A lysine on a helix of the target, a bacterial OmpA-like domain-containing protein, sat at the centre of this antibody's binding site. Its side chain offered a long hydrocarbon stem to lean on and a charged tip for hydrogen bonding.

The target sequence: MRWFSKTDLGSTFAKDCHVLLYGVFFDFNKATLKPESDSVLDKVAAMLKTDASIKAEVEGHTDNVGGDDYNLKLSDTRAASVRNWLVQHGIDAARLTSKGYGKSRPVADNGTDAGRARNRRVKLAKLSCKP

The starting antibody Fv: VH: EVQLVESGGGLVKPGGSLKLSCAASGFTFSDYFMSWVRQTPEKRLEWVAMIFHYGSRIYYPDSVKGRFTISRDNAKNTLYLQMSSLRSEDTAMYYCARGDLRMSFDYWGQGTLVTVSS VL: DIQMTQSPASQSASLGESVTITCLASQTIDSMLAWYQQKPGKSPQLLIYAASKLADGVPSRFSGSGSGTKFSFKISSLQAEDFVSYYCQQGDSFPYTFGGGTKLEIK

Predicted complex (target, then binder):
Amino acid sequence: MRWFSKTDLGSTFAKDCHVLLYGVFFDFNKATLKPESDSVLDKVAAMLKTDASIKAEVEGHTDNVGGDDYNLKLSDTRAASVRNWLVQHGIDAARLTSKGYGKSRPVADNGTDAGRARNRRVKLAKLSCKP
Amino acid sequence: EVQLVESGGGLVKPGGSLKLSCAASGFTFSDYFMSWVRQTPEKRLEWVAMIFHYGSRIYYPDSVKGRFTISRDNAKNTLYLQMSSLRSEDTAMYYCARGDLRMSFDYWGQGTLVTVSS
Amino acid sequence: DIQMTQSPASQSASLGESVTITCLASQTIDSMLAWYQQKPGKSPQLLIYAASKLADGVPSRFSGSGSGTKFSFKISSLQAEDFVSYYCQQGDSFPYTFGGGTKLEIK
Repeated sequence: MRWFSKTDLGSTFAKDCHVLLYGVFFDFNKATLKPESDSVLDKVAAMLKTDASIKAEVEGHTDNVGGDDYNLKLSDTRAASVRNWLVQHGIDAARLTSKGYGKSRPVADNGTDAGRARNRRVKLAKLSCKP
Repeated sequence: EVQLVESGGGLVKPGGSLKLSCAASGFTFSDYFMSWVRQTPEKRLEWVAMIFHYGSRIYYPDSVKGRFTISRDNAKNTLYLQMSSLRSEDTAMYYCARGDLRMSFDYWGQGTLVTVSS
Repeated sequence: DIQMTQSPASQSASLGESVTITCLASQTIDSMLAWYQQKPGKSPQLLIYAASKLADGVPSRFSGSGSGTKFSFKISSLQAEDFVSYYCQQGDSFPYTFGGGTKLEIK
């Protein structure tokens, strides 16, 4: 309910200068976007087209399973895949960057399945947002 | 067909500078980690720089840190290595190499020779 | 830094024989090991990744095994074109490091 509204994506991004991209999916240890991701990514592309002045970074995160170096590379590759999808769907490449954070920025308890699932996330962050 | 073509090597005096280029074709350049790997006259292979897809992270071994700068231009499908404060031990064949998540280098260029000599 | 100790430095063998080359890592690298072939005057070419997986187009006479710190590379039924140099490389952690190489020579 709370995370499926079209207006929630845009209003959350405007309010918080970042938004979690719920519904972006990858196969285990892969960076290829699963087709189920198209639904949320179409909404992200539409939001970015509404305001051409927005510059943003796609940010990748993992849970704590696996090594630091590998998770940095995996999360960065996943972030790049999402950025590339958006560019291929009409967003100017100059407006977007991407960066992986590996397991360095948990938002939930890595000791539980639910917490690890929340840590495995892709985020869109507005580059010009004031702290 | 994947191709990586290095250029910019040559003879340079100690303390000098040189900029290497690597032209990539036959693949989506921005999908890959890119590295420079050198081979010394003694045939030792040494990794010397790596850059992430859009330049978010860059890594060097201590032997070249502060002297070498890796960069990429994804619009031109080109990788660069700016070398400064060159030393005789930097003499090597410099290869452009494409890397995956395990940092296995599945494609290498032909190399460009850098000779640092008085 | 992870030191890769490759042995032997050189090996003689005859056509049709089998050879095994080893690499020891100074700390665990799980299965983050690659093997390369280098022909004289050419750049290295990936043969094996993830310790045991053949790269595309690599003949099945090449194989790799091991995990953790001890790794082996085997060539079965040596062909004339196999008498060149081979290197292992760890991709587990910065800085990425190579073994010292093995030159394979025909008897």

Antibody residues carry the prefix H: for the heavy chain or L: for the light, and are numbered sequentially along each chain. Target residues have no prefix. Every structure and change in binding described here was computed, and none was measured.

That lysine, Lys73, began among H:Phe33, H:Phe52, H:Leu101, H:Met103 and L:Tyr96. The light chain met Asp69 and Tyr70 at one end of the helix, while the heavy chain followed it to Asn84 and reached Lys99 on a neighbouring strand. Each mutant was built on and compared with the best design so far, called the parent.

## Mutant 1: H:Tyr54

Phenylalanine in place of H:Tyr54, in CDR-H2, was predicted to be helpful. The tyrosine had rested against Ala80 and Arg83 and hydrogen bonded to Asn84. Phenylalanine gave up that bond but lay against all three residues, which suggests that the ring mattered more than its hydroxyl. This mutant became the parent.

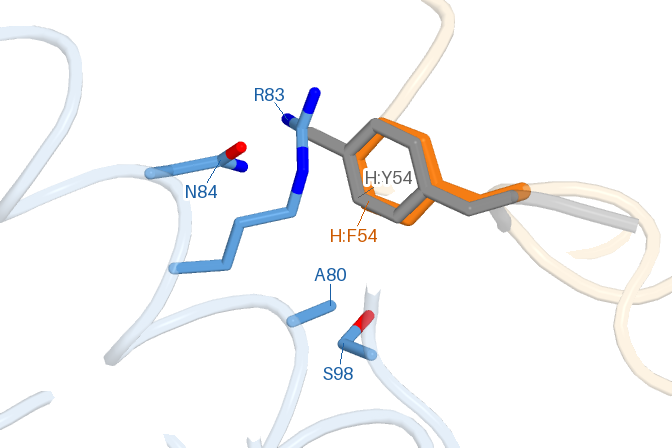
Phenylalanine in place of H:Tyr54 near Ala80, Arg83 and Asn84, with the old side chain gray, the new one orange and target residues blue. Here and below, any dashes link polar atoms that lie close in one sampled model; the text goes by what most predictions agree on, which may be fewer bonds.

## Mutant 2: H:Ser30, H:Asp31 and L:Phe94

With asparagine in place of H:Ser30, glutamine in place of H:Asp31 and threonine in place of L:Phe94, predicted affinity was higher. The two old CDR-H1 residues had only grazed Asn84, and both new amides hydrogen bonded to it. H:Gln31 also bonded to Ser81 and the backbone of Thr77, and settled against Ala80, which H:Phe54 left. In CDR-L3, the threonine lost the backbone bond that phenylalanine had made to Asp69.

Longer, neutral polar side chains plausibly suited this end of the helix, though no mutation was tested alone. All three were carried forward.

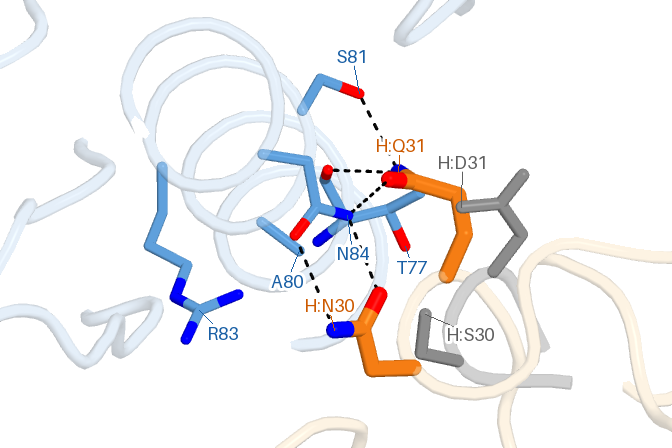
Asparagine in place of H:Ser30 and glutamine in place of H:Asp31, with Thr77, Ala80, Ser81 and Asn84.

## Mutant 3: H:His53 and H:Arg57

Glutamate in place of H:His53, together with serine in place of H:Arg57, was predicted to be very harmful. The histidine had lain along Asp76, Thr77 and Ala80, hydrogen bonding to Thr77. The arginine had touched Leu72 and bonded to the backbone of Gly100, despite the like charge of nearby Lys99.

The mutant could not be placed reliably on the target, so its contacts were unknown. Repulsion between glutamate and Asp76 was one possible cause, and the loss of arginine's reach another. The parent stayed.

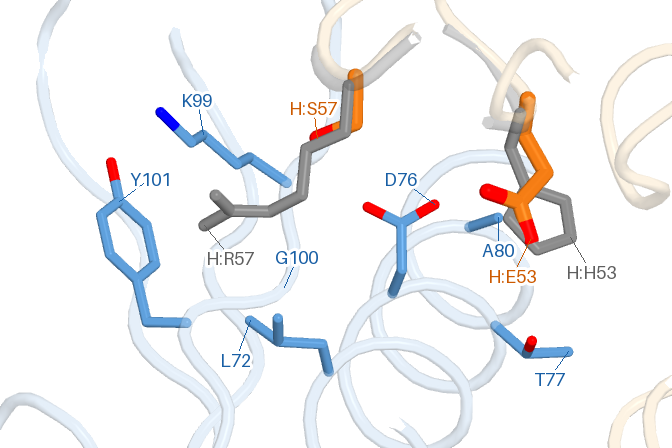
Glutamate in place of H:His53 and serine in place of H:Arg57, laid onto the parent's pose near Leu72, Asp76, Thr77 and Lys99.

## Mutant 4: H:Phe54

Leucine in place of H:Phe54 lowered predicted affinity. It kept the contact with Arg83 and added Thr97 and Ser98 on the strand, but H:Asn30 lost its bond to Asn84, and H:Gln31 let go of Ala80 and Ser81. A flat ring may have suited the arginine better than a branched chain, while also supporting the neighbouring loop. Phenylalanine was retained.

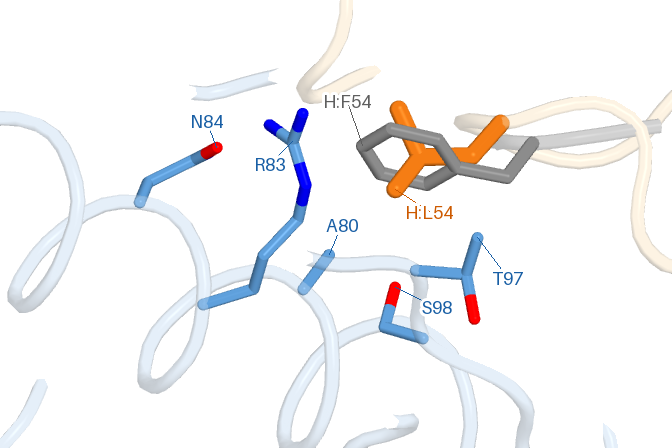
Leucine in place of H:Phe54, with Arg83, Asn84, Thr97 and Ser98.

## Mutant 5: H:Phe52

Putting glycine in place of H:Phe52 made predicted affinity much lower. The ring had covered Leu72, Lys73 and Asp76, whereas glycine made no lasting contact. H:Leu101 also lost its hold on Lys73, and H:Ser56 its contact with Lys99. Although H:Phe33 reached Asp76 and H:Arg57 formed a salt bridge with it, these apparently could not replace a large nonpolar surface at the centre of the site. The mutation was dropped.

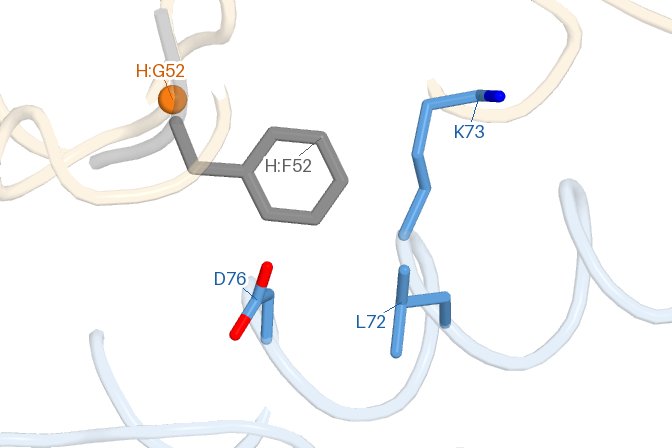
Glycine in place of H:Phe52, with Leu72, Lys73 and Asp76.

## Mutant 6: H:Tyr59 and L:Ile29

Threonine in place of H:Tyr59 and valine in place of L:Ile29 were together predicted to be helpful. The tyrosine had only brushed Leu72, and neither new residue held a steady contact with the target. Elsewhere, L:Tyr96 settled against Asp69, and H:Arg57 lost both its bond to Gly100 and its closeness to Lys99. Relief of that charge repulsion may have helped, but the contacts gave no clear explanation. This mutant became the parent.

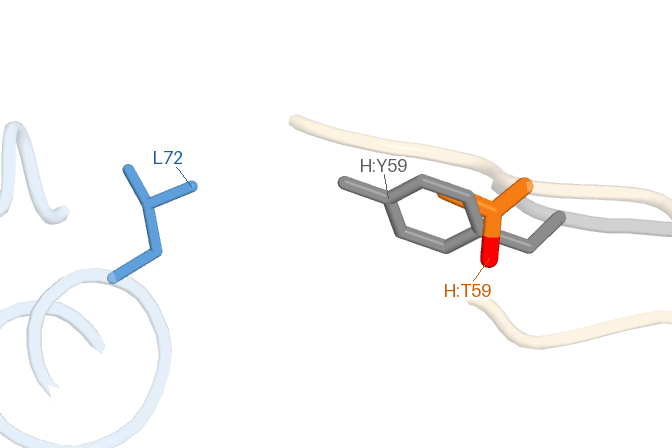
Threonine in place of H:Tyr59, with Leu72.

## Mutant 7: L:Asp92

Glutamate in place of L:Asp92 was predicted to be harmless, leaving affinity about the same. Both acids made only glancing contact with Asp69, so the extra length seemed to find nothing useful at this edge of CDR-L3. The parent kept its aspartate.

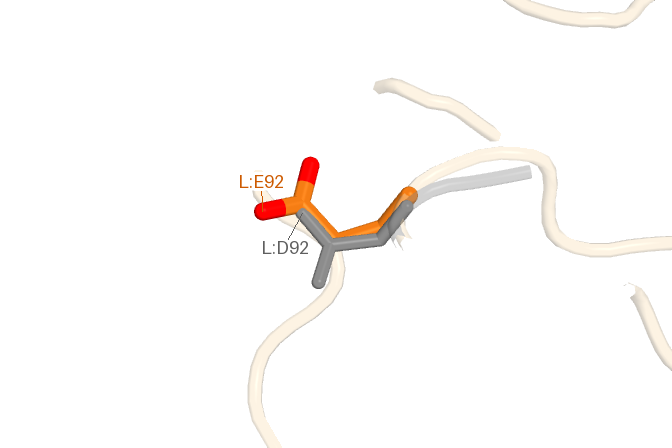
Glutamate in place of L:Asp92, with no target residue close enough to be drawn.

## Mutant 8: H:Met103 and L:Tyr96

Predicted affinity was lower with aspartate in place of H:Met103 and serine in place of L:Tyr96. The aspartate traded methionine's nonpolar contact with Lys73 for a salt bridge. Serine lost tyrosine's hydrogen bond and close fit to Asp69, and the backbones of H:Leu101 and L:Gly91 both stopped bonding to Lys73.

Burying a charge costs it its surrounding water, and the salt bridge may not have repaid that cost along with the lost contacts. Neither mutation was kept.

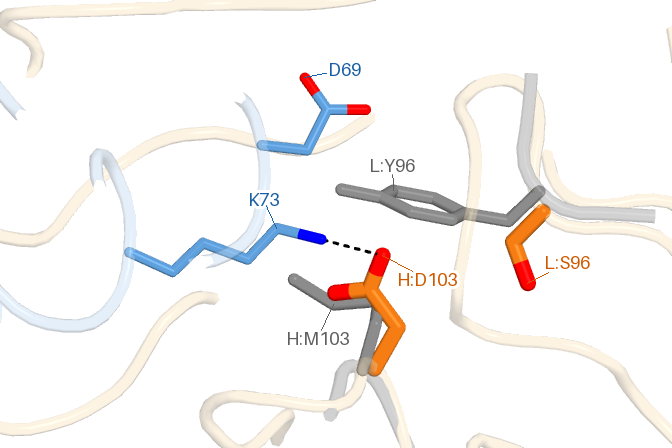
Aspartate in place of H:Met103 and serine in place of L:Tyr96, with Asp69 and Lys73.

## Mutant 9: H:Asn30, H:Phe54 and H:Arg102

This mutant combined proline in place of H:Asn30, asparagine in place of H:Phe54 and glutamate in place of H:Arg102, and was predicted to be very harmful. Proline lost the bond to Asn84. Where the ring had lain against Arg83 and Thr97, asparagine merely skimmed Ser98, and H:Gln31 came away from Thr77, Ala80 and Ser81.

Position 102 hardly met Lys73 in either form, so the damage probably lay with the other two mutations. The parent was unchanged.

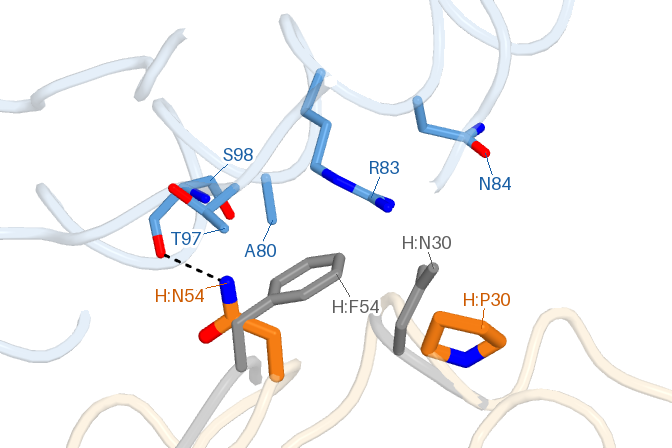
Proline in place of H:Asn30 and asparagine in place of H:Phe54, with Arg83, Asn84, Thr97 and Ser98.

## Mutant 10: H:Asn30 and L:Gly91

Histidine in place of H:Asn30, paired with proline in place of L:Gly91, gave much lower predicted affinity. Histidine only grazed Asn84, where asparagine had hydrogen bonded. H:Gln31 again lost Thr77, Ala80 and Ser81, although H:Phe54 regained Ala80. Proline lost glycine's backbone bond to Lys73, perhaps because its ring restricted the loop's shape. With both ends of the site disturbed, the blame could not be divided, and both mutations were discarded.

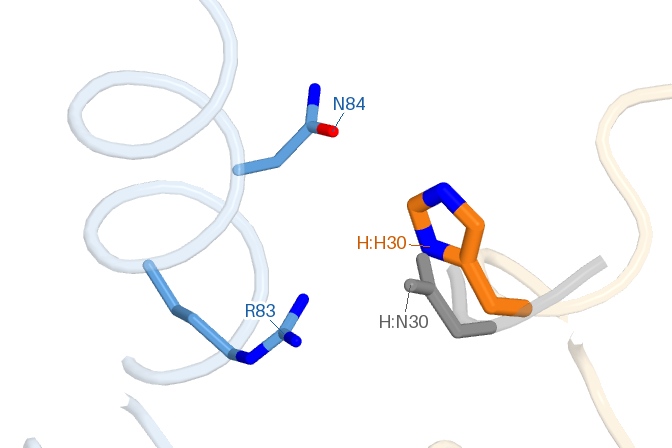
Histidine in place of H:Asn30, with Arg83 and Asn84.

## Mutant 11: H:Phe54, H:Ser56 and H:Arg57

Valine in place of H:Phe54, glutamate in place of H:Ser56 and histidine in place of H:Arg57 were predicted to be strongly harmful as a set. In the parent, the ring had met Arg83 and Thr97, the serine had bonded to Asp76 and touched Lys99, and the arginine had leaned on Leu72.

No trustworthy binding arrangement emerged for the mutant. Losing the ring and bringing an acid next to Asp76 were both plausible causes. The parent remained.

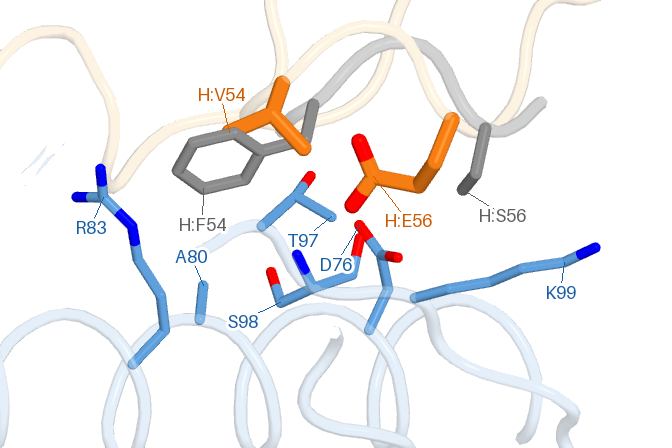
Valine in place of H:Phe54 and glutamate in place of H:Ser56, laid onto the parent's pose near Asp76, Arg83, Thr97 and Lys99.

## Mutant 12: L:Gly91 and L:Ser93

Arginine in place of both L:Gly91 and L:Ser93 brought predicted affinity lower. At position 91, a backbone bond to Lys73 gave way to a positive charge close to the lysine's own, a likely source of repulsion. Position 93 stayed at the fringe of Asp69 and formed no salt bridge. H:Met50 gained a contact with Lys73 and L:Tyr96 a hydrogen bond to it, but H:Leu101 lost its backbone bond. The arginines were not adopted.

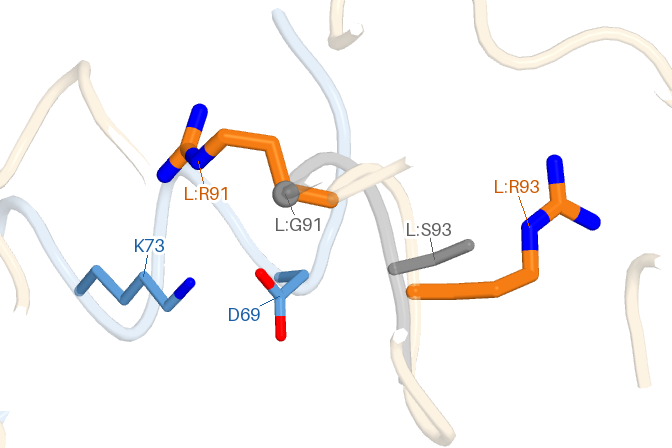
Arginine in place of L:Gly91 and L:Ser93, with Asp69 and Lys73.

## Mutant 13: H:Leu101 and H:Arg102

In CDR-H3, valine in place of H:Leu101 and glutamate in place of H:Arg102 raised predicted affinity. Valine kept leucine's backbone bond to Lys73 and its contacts with Lys73, Leu74 and Thr77, and added Tyr70. H:Phe33 also came to rest against Asp76. The glutamate, like the arginine, scarcely touched Lys73.

The compact valine may have fitted the helix better, or the charge reversal may have favored the lysine from a distance. Both mutations passed into the new parent.

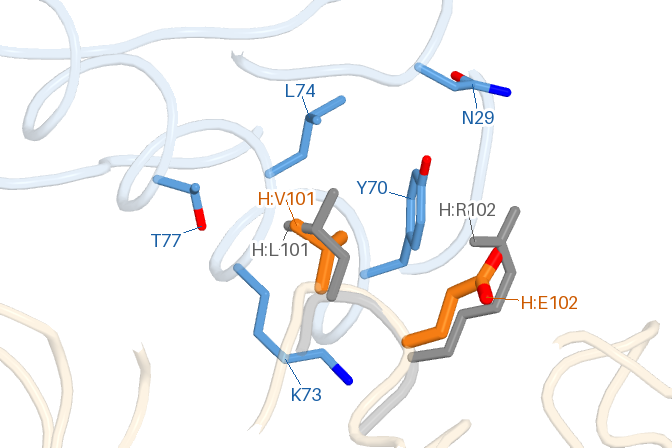
Valine in place of H:Leu101 and glutamate in place of H:Arg102, with Tyr70, Lys73, Leu74 and Thr77.

## Mutant 14: H:Thr28 and L:Tyr96

A mutant with phenylalanine in place of H:Thr28 and histidine in place of L:Tyr96 had lower predicted affinity. Position 28 stayed peripheral, brushing Gln88 instead of Asn84. Histidine lost tyrosine's bond and fit to Asp69 and only grazed Lys73, while H:Phe54 slipped off Thr97. Like serine earlier, histidine was probably too short to serve Asp69, though neither was tested alone. The parent was kept.

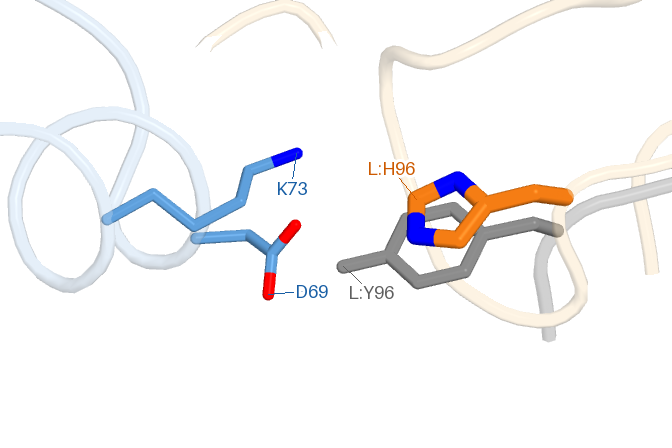
Histidine in place of L:Tyr96, with Asp69 and Lys73.

## What the predictions favored

The best design overall was mutant 13, with a confidently modelled interface and far higher predicted affinity than the start. It had acquired H:Asn30, H:Gln31, H:Phe54, H:Thr59, H:Val101, H:Glu102, L:Val29 and L:Thr94.

Its sequence: VH: EVQLVESGGGLVKPGGSLKLSCAASGFTFNQYFMSWVRQTPEKRLEWVAMIFHFGSRITYPDSVKGRFTISRDNAKNTLYLQMSSLRSEDTAMYYCARGDVEMSFDYWGQGTLVTVSS VL: DIQMTQSPASQSASLGESVTITCLASQTVDSMLAWYQQKPGKSPQLLIYAASKLADGVPSRFSGSGSGTKFSFKISSLQAEDFVSYYCQQGDSTPYTFGGGTKLEIK

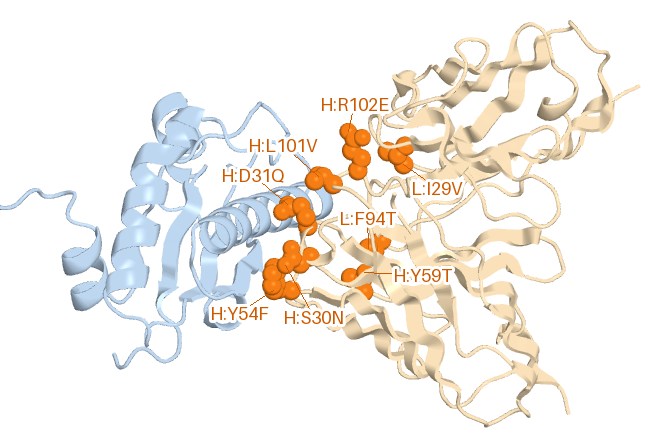
The final complex, with the target pale blue, the antibody pale orange and side chains that differ from the start as orange spheres.

Around Lys73, the predictions favored a nonpolar wrapping of H:Phe33, H:Phe52, H:Val101 and H:Met103, with hydrogen bonds from the backbones of H:Val101 and L:Gly91. Asp69 was best served by the long reach and hydroxyl of L:Tyr96. Further along the helix, neutral polar side chains were preferred: H:His53 and H:Ser56 at Asp76 and Thr77, and the amides H:Asn30 and H:Gln31 at Ser81 and Asn84. Beside Arg83, phenylalanine was the best residue tried at heavy-chain position 54.

The clearest things to avoid were removing the ring of H:Phe52 and swapping that of H:Phe54 for a smaller side chain. On the evidence of combined mutations, the predictions also disfavored acids beside Asp76, replacing H:Asn30, shortening L:Tyr96, and putting proline or a positive charge in place of L:Gly91.